How does a binder grip the side of a helical protein, where nonpolar side chains lie next to charged ones? It has to cover the first kind closely without burying the second unpaired, on a surface with little give. Here the target is a bacterial four-helix bundle protein and the binder is a nanobody. All structures and binding outcomes that follow come from calculation, not from measurement.

Target sequence: MARLVVLQIATHTAAAVAAARLVHPVFAKQLVRSSSSVALNIAEGTGRFGRDRLQHYRIAYGSCQEAKTTVEILVLSGHLDRETGRQWWADLHRIGGLLWGLMKSLQ

Starting nanobody: QVKLEESGGGLVQAGRSLRLSCAASEHLSNLKVAGWFRQAPGKERESVAVIIIKSGITSYADSVKGRFTISRDNAKKTLYLQMNSLKPEDTAVYYCAALKRGPDFEISWGQGTQVTVSS

Modelled complex:
């Protein structure tokens, strides 16, 4: 259940980021990459077991924290509107919490 | 809302250095991200330097990389921009801005300080 929910939120977030076609010389592509990495590593972890699953969730968690910070930078720099930034950050924050719980359950 | 006040701008010869200061009304730990921005006449405002307050990680525009350094002094509640090897293209109004911690993504801007670099 948590694995399905976190994958759904992560997939939706990555799609939303890509669809926004943000323009920034550095951080727009970084956000696409980090949000995609979250979703892809969750999906990869779901297809693995034990320590391999845990490792993919750890990578997803790290990418999630990177994405949250990249959202903050893009909002501050004026390249992402505040309301969209707030929503994406909140979704990434929820993903991080769900991943934390999943990783704890595997330890 | 955090208040930000820039100082240290002025007229300076190309090749020289200048340090800008940005005094904050609150402790810097209340901020997520802060940075320096600039706007030259007839141009859009652009990001110059950004600092992630918690980690201290910095990022710079390509045009200033290696010449400008963003830093902070938590005791003085102050952000700095050290600008070395200044060029006429660096002439702009420089603004300090910060994103406050919290879910509302509150952004505060300073009033700006003029930097003019003569050849």
């Amino acid at each position: 259940m948590a694995r399905l929910v976190v994958l759904q939120i992560a997939t939706h977030t990555a799609a939303a980021v890509a669809a926004a076609r943000l323009v920034h010389p550095v951080f727009a592509k970084q956000l696409v990459r980090s949000s995609s990495s979250v979703a892809l590593n969750i999906a990869e972890g779901t297809g693995r077991f034990g320590r391999d699953r845990l490792q993919h969730y750890r990578i997803a968690y790290g990418s999630c924290q990177e994405a949250k910070t990249t959202v903050e930078i893009l909002v501050l720099s004026g390249h992402l509107d505040r309301e969209t930034g707030r929503q994406w950050w909140a979704d990434l924050h929820r993903i991080g919490g769900l991943l934390w719980g999943l990783m704890k359950s595997l330890q | 809302q955090v208040k930000l006040e820039e100082s240290g701008g002025g007229l300076v010869q190309a090749g020289r250095s200048l340090r800008l200061s940005c005094a904050a009304s609150e402790h810097l730990s209340n901020l997520k991200v802060a940075g320096w921005f600039r706007q030259a006449p007839g141009k859009e405002r652009e990001s110059v330097a950004v600092i992630i307050i918690k980690s201290g990680i910095t990022s710079y525009a390509d045009s200033v990389k290696g010449r400008f350094t963003i830093s902070r002094d938590n005791a003085k509640k102050t952000l700095y921009l050290q600008m070395n090897s200044l060029k006429p293209e660096d002439t702009a109004v420089y603004y300090c801005a910060a994103l406050k911690r919290g879910p509302d993504f509150e952004i505060s801007w300073g009033q700006g300080t003029q930097v003019t670099v003569s050849s």

Residues are numbered sequentially along each chain, without an antibody numbering scheme. Each step mutates the working design, the best nanobody so far, and is judged against it. The starting design has no reliably predicted position on the target.

What does V33I do in the nanobody's first binding loop, CDR1, where Val33 has no assignable contacts? The variant underperforms in silico. It has no dependable pose either, so the cost of the extra carbon cannot be traced to any target residue. The starting design stays.

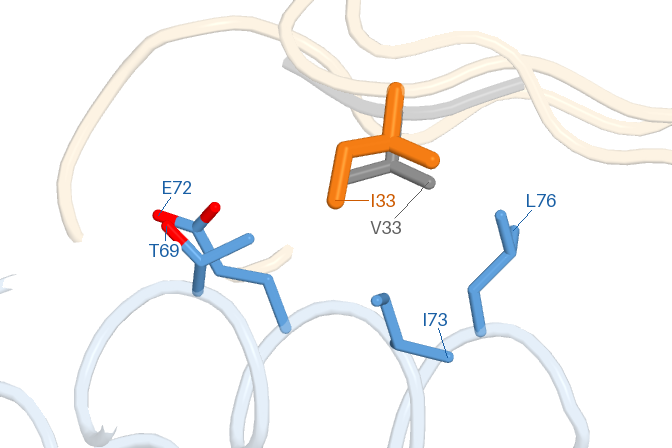
V33I near target Thr69, Glu72, Ile73 and Leu76, with the old side chain gray, the new one orange and target residues blue. Each close-up shows one of several predicted models, with close polar atoms joined by dashes; the discussion ignores those that don't recur across predictions.

How does K32R/P103V fare, changing a CDR1 lysine and a CDR3 proline whose partners are unknown? The calculation disfavors the pair, and it is dropped. The nanobody still finds no settled position, and neither mutation can be blamed separately.

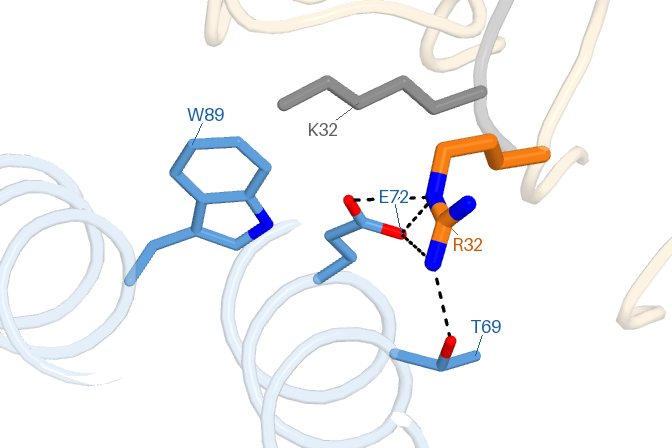
K32R with target Thr69, Glu72 and Trp89.

What follows from G35V, which gives a branched side chain to a CDR1 glycine with no known contacts? This mutation underperforms in silico and is set aside. Valine may crowd a spot suited to glycine, but with the pose unresolved that is only a guess.

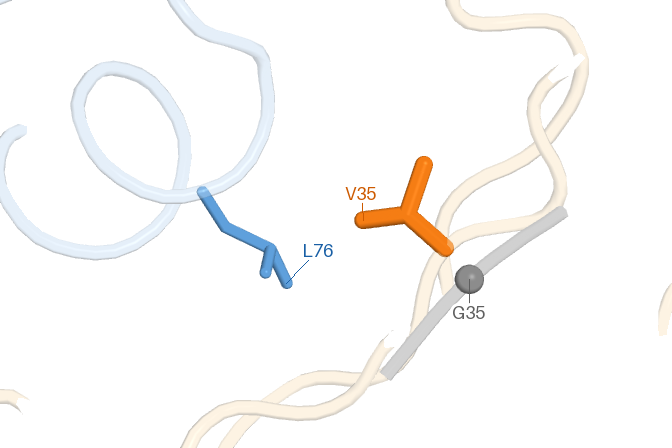
G35V beside target Leu76.

What happens with F105L in CDR3, where Phe105 likewise has no defined partner? The calculation favors it, and it becomes the working design. A credible pose appears, with binder Leu105 nestled against target Val75, Gly85, Arg86 and Trp89, and its backbone hydrogen-bonded to target Arg82. Leucine probably fits this largely nonpolar niche between helices better than a broad, rigid ring does.

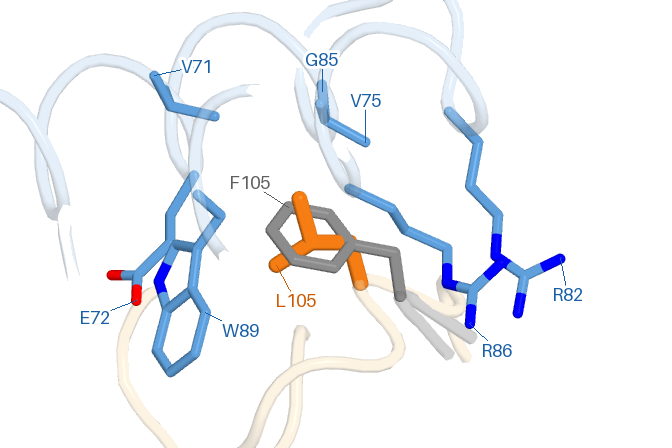
F105L among target Val71, Glu72, Val75, Arg82, Gly85, Arg86 and Trp89.

In this pose, binder Ile107 rests on target Val75 and Leu76, so what does I107L do? It underperforms in silico, and the pose becomes uncertain. The two residues are isomers, which suggests that shape is the issue: leucine branches farther from the backbone and puts its bulk elsewhere. Ile107 stays.

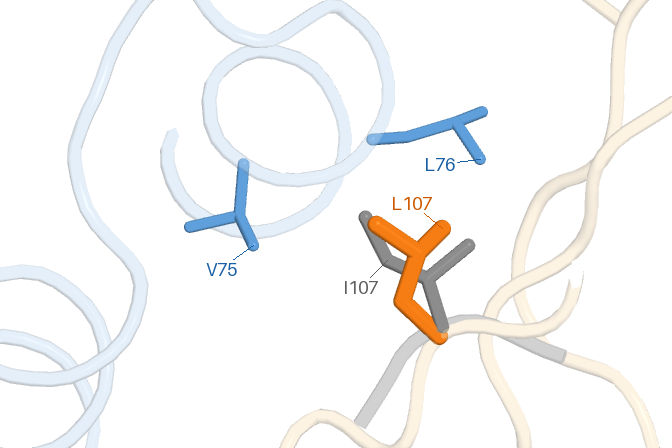
I107L next to target Val75 and Leu76.

Binder Ala98 grazes target Leu76, and binder Pro103 lies against target Trp89; what comes of A98N/P103Q? The calculation strongly disfavors the pair, which is discarded. No trustworthy pose remains. Both mutations put polar amides beside hydrophobic target residues, a plausible penalty, though their shares cannot be separated.

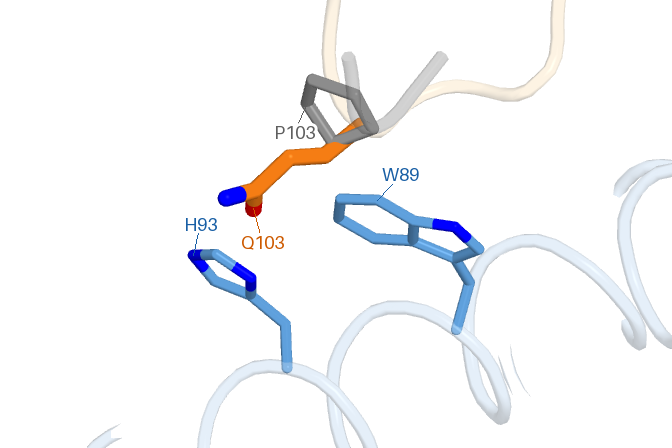
P103Q with target Trp89 and His93.

What is the effect of L105P on the leucine that meets target Val75, Gly85, Arg86 and Trp89? The variant underperforms by a wide margin in silico and cannot be placed reliably. Proline's short ring probably fails to reach into the niche, and it restricts the loop's backbone as well. Leu105 is retained.

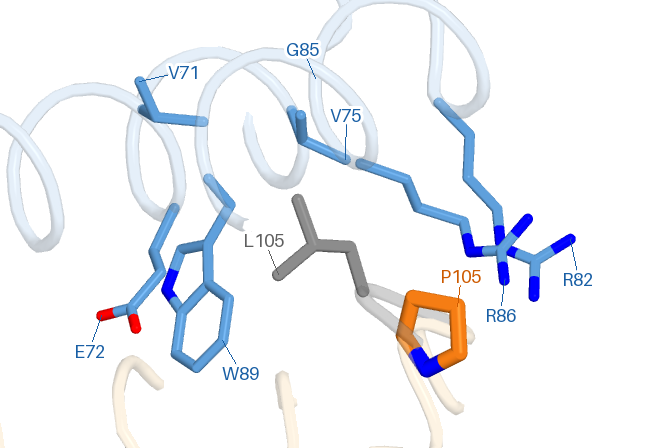
L105P, laid onto the earlier design's pose, with target Val71, Glu72, Val75, Arg82, Gly85, Arg86 and Trp89.

Binder Gly102 only brushes target Trp89, so how does G102A turn out? It is disfavored by the calculation, and the predicted placement no longer holds. So light a contact explains little. The loop may need a backbone conformation that comes easily to glycine, or may lack room for a methyl group. The glycine stays.

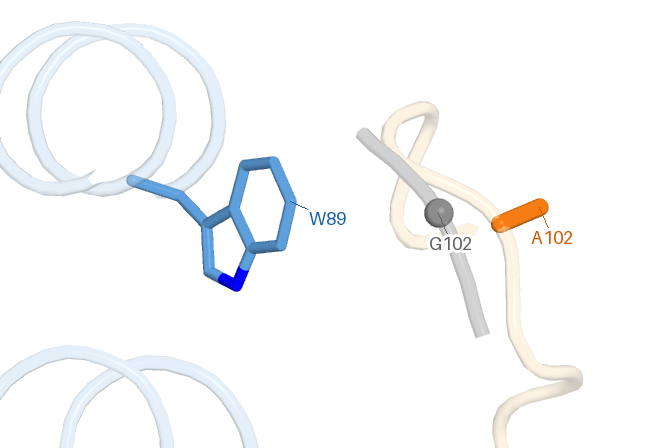
G102A beside target Trp89.

What does I107A do to the binder position that covers target Val75 and Leu76? The calculation finds it about even with the working design, which is kept. Ala107 makes just a glancing contact with target Leu76. Evidently isoleucine's packing here adds little, and the trouble with leucine is more likely misplaced bulk than a lost contact.

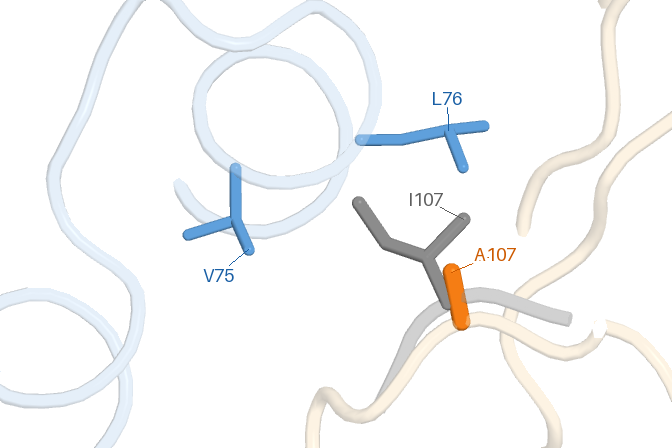
I107A with target Val75 and Leu76.

And what about I107M, at the same isoleucine lying on target Val75 and Leu76? In silico it underperforms badly, leaving no convincing pose, and is dropped. Methionine is hydrophobic too, but longer. Taken with the leucine and alanine variants, this suggests that the position accepts small or compact side chains and resists those that carry bulk farther out.

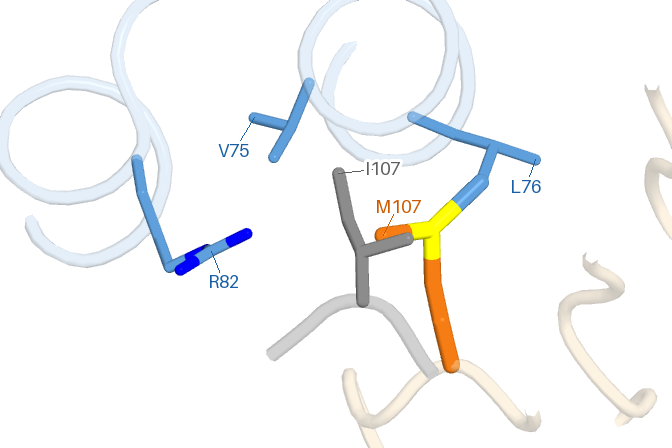
I107M near target Val75, Leu76 and Arg82.

How does P103E fare as a single mutation, replacing the proline that sits on target Trp89? The calculation disfavors it heavily, and the nanobody loses its defined position. Proline offers a nonpolar ring to the tryptophan while stiffening the loop, and glutamate does neither. Losing those features could also contribute to the results with valine and glutamine, though both came with a second mutation. Pro103 remains.

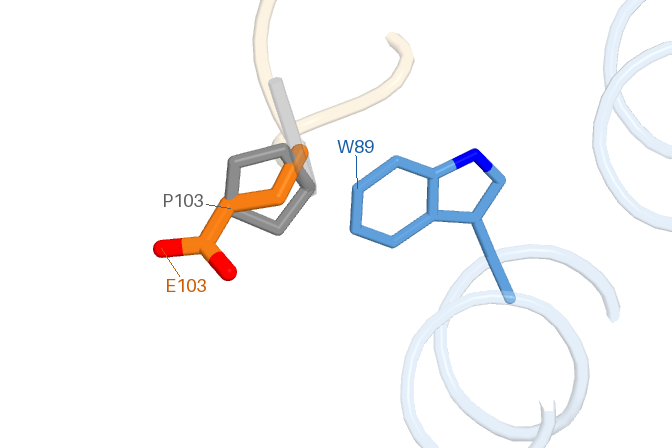
P103E against target Trp89.

Binder Lys32 lies along target Glu72 and forms a salt bridge with it, while binder Leu99 touches target Glu72 and Leu76; what does K32R/L99I bring? The pair outperforms the working design in silico and replaces it. Arg32 keeps both interactions with Glu72 and adds a hydrogen bond to target Thr69. Ile99 now sits on target Val75 and Leu76, an entirely nonpolar pairing, while the backbone bond from binder Leu105 to target Arg82 disappears.

Arginine's broader polar head and isoleucine's better-matched neighbors could each help, but neither mutation is isolated. The earlier result for K32R came with P103V and with Phe105 still present, so it does not settle the matter.

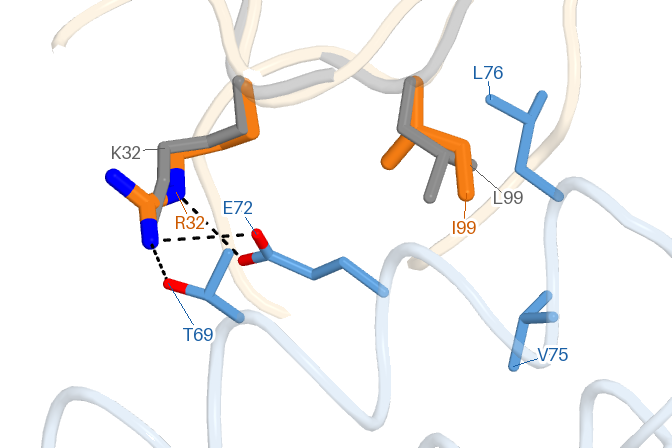
K32R/L99I with target Thr69, Glu72, Val75 and Leu76.

In CDR2, binder Ile52 contacts target Thr69 and Ile73, so what results from I52V? The calculation favors the valine, and it is carried forward. Val52 touches the same two target residues, so the contacts do not explain the gain. One fewer carbon may simply let the loop sit more comfortably on the helix.

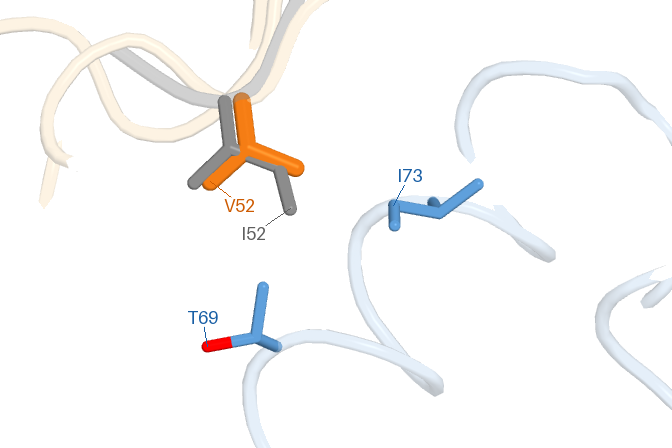
I52V beside target Thr69 and Ile73.

What does I99T do where binder Ile99 covers target Val75 and Leu76? It underperforms sharply in silico and is not kept. Thr99 holds on to Leu76 but loses Val75. Binder Val33 gains a contact with target Ile73, and the Leu105 backbone bond to target Arg82 returns, yet these do not compensate. Threonine branches like isoleucine but is shorter and carries a hydroxyl, which probably suits this hydrophobic patch poorly.

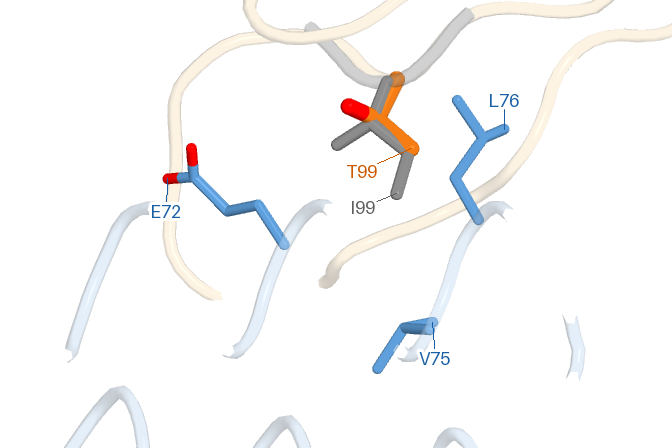
I99T with target Glu72, Val75 and Leu76.

How does I99K compare, putting a positive charge at that position on target Val75 and Leu76, near target Glu72? It is strongly disfavored by the calculation, with no dependable pose. Any attraction to the glutamate apparently fails to pay for placing a charge over nonpolar residues. Of the four side chains tried here, the hydrocarbons leucine and isoleucine are the ones that seem to suit, and Ile99 stays.

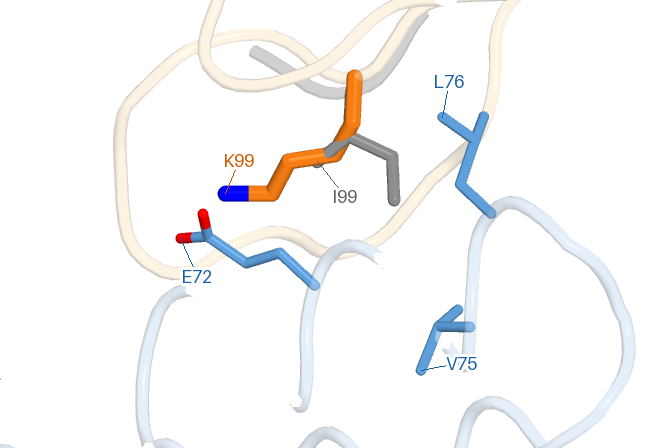
I99K near target Glu72, Val75 and Leu76.

Binder Asp104 hydrogen-bonds through its backbone to target Arg82; what happens with D104E, which lengthens the side chain and keeps the charge? The variant falls far behind the working design in silico and is dropped. Glu104 lacks that bond and only skims target Trp89.

The rest of the interface shifts too. Binder Ser47 gains a hydrogen bond to the backbone of target Leu76 and a contact with target Ser77, and binder Val50 reaches Leu76. Meanwhile binder Phe37, Ile99 and Pro103 lose target Ser77, Val75 and Trp89, respectively. The shorter aspartate may help hold CDR3 in the shape that these contacts need.

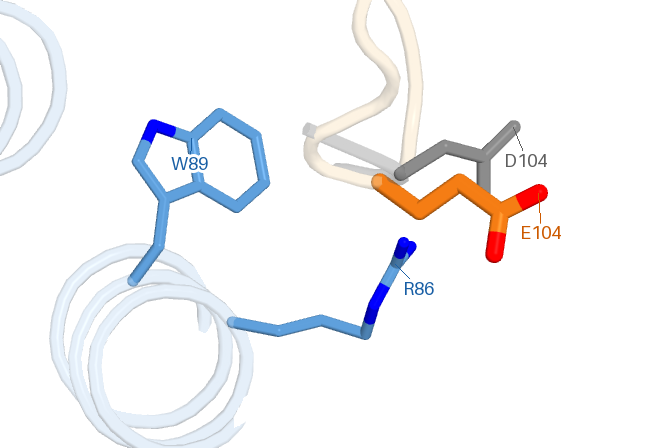
D104E, with the old binder laid onto the new pose, beside target Arg86 and Trp89.

What comes of R32K/L105F, which restores two starting residues where binder Arg32 engages target Thr69 and Glu72 and binder Leu105 meets target Val75, Gly85, Arg86 and Trp89? The calculation disfavors it by a large margin, and the pose dissolves into uncertainty. The two effects are not separated, but lysine allowed a pose earlier when Leu105 was present, so phenylalanine is the likelier cause. Both reversions are discarded.

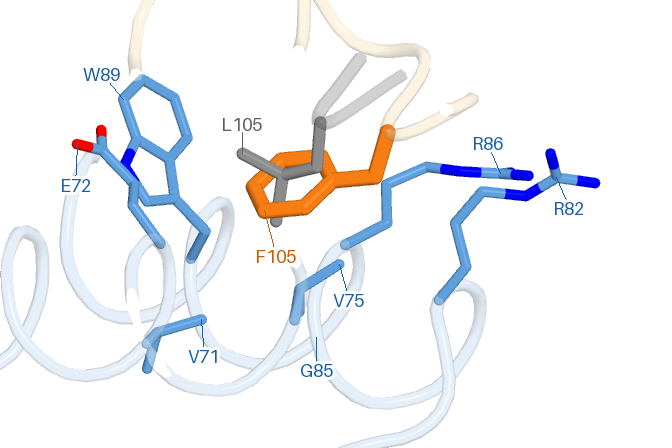
L105F among target Val71, Glu72, Val75, Arg82, Gly85, Arg86 and Trp89.

The best design overall therefore carries K32R/I52V/L99I/F105L. It far outperforms the starting nanobody in silico, although its interface is predicted with only moderate confidence.

Final nanobody: QVKLEESGGGLVQAGRSLRLSCAASEHLSNLRVAGWFRQAPGKERESVAVIVIKSGITSYADSVKGRFTISRDNAKKTLYLQMNSLKPEDTAVYYCAAIKRGPDLEISWGQGTQVTVSS

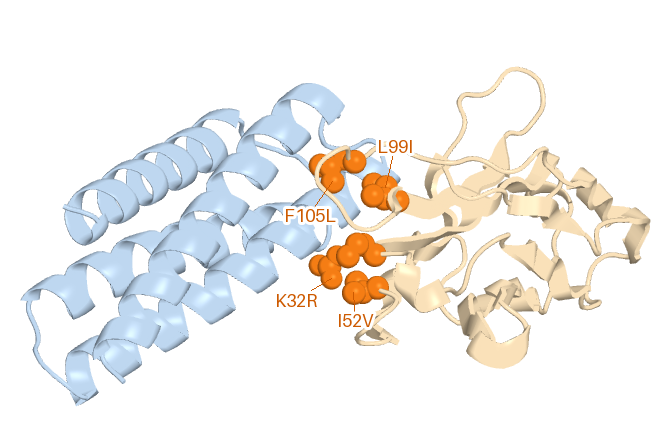
The whole final complex, with the target pale blue, the binder pale orange and the side chains that differ from the start as orange spheres.

For this target, the predictions favor close-fitting nonpolar side chains at the center of the interface. That means leucine at binder position 105, in the niche formed by target Val75, Gly85, Arg86 and Trp89, along with a branched hydrocarbon such as isoleucine at 99 over target Val75 and Leu76, and proline at 103 against target Trp89. Binder Val33 and the framework residue Phe37 also cover target Leu76.

Around that center, the favored design has arginine at binder position 32, pairing with target Glu72 and Thr69, and a compact valine at 52 on target Thr69 and Ile73. Binder Gly102 and Asp104 are best kept, probably for the shape of CDR3, and position 107 accepts isoleucine or alanine. Binder Ser59 meets target Phe27 and binder Glu106 meets target Arg82, but neither position is tested.

The predictions argue against polar or charged side chains at binder positions 99 and 103, phenylalanine or proline at 105, and leucine or methionine at 107. Even one extra carbon at 102 or 104 is disfavored, so a conservative-looking mutation still has to fit.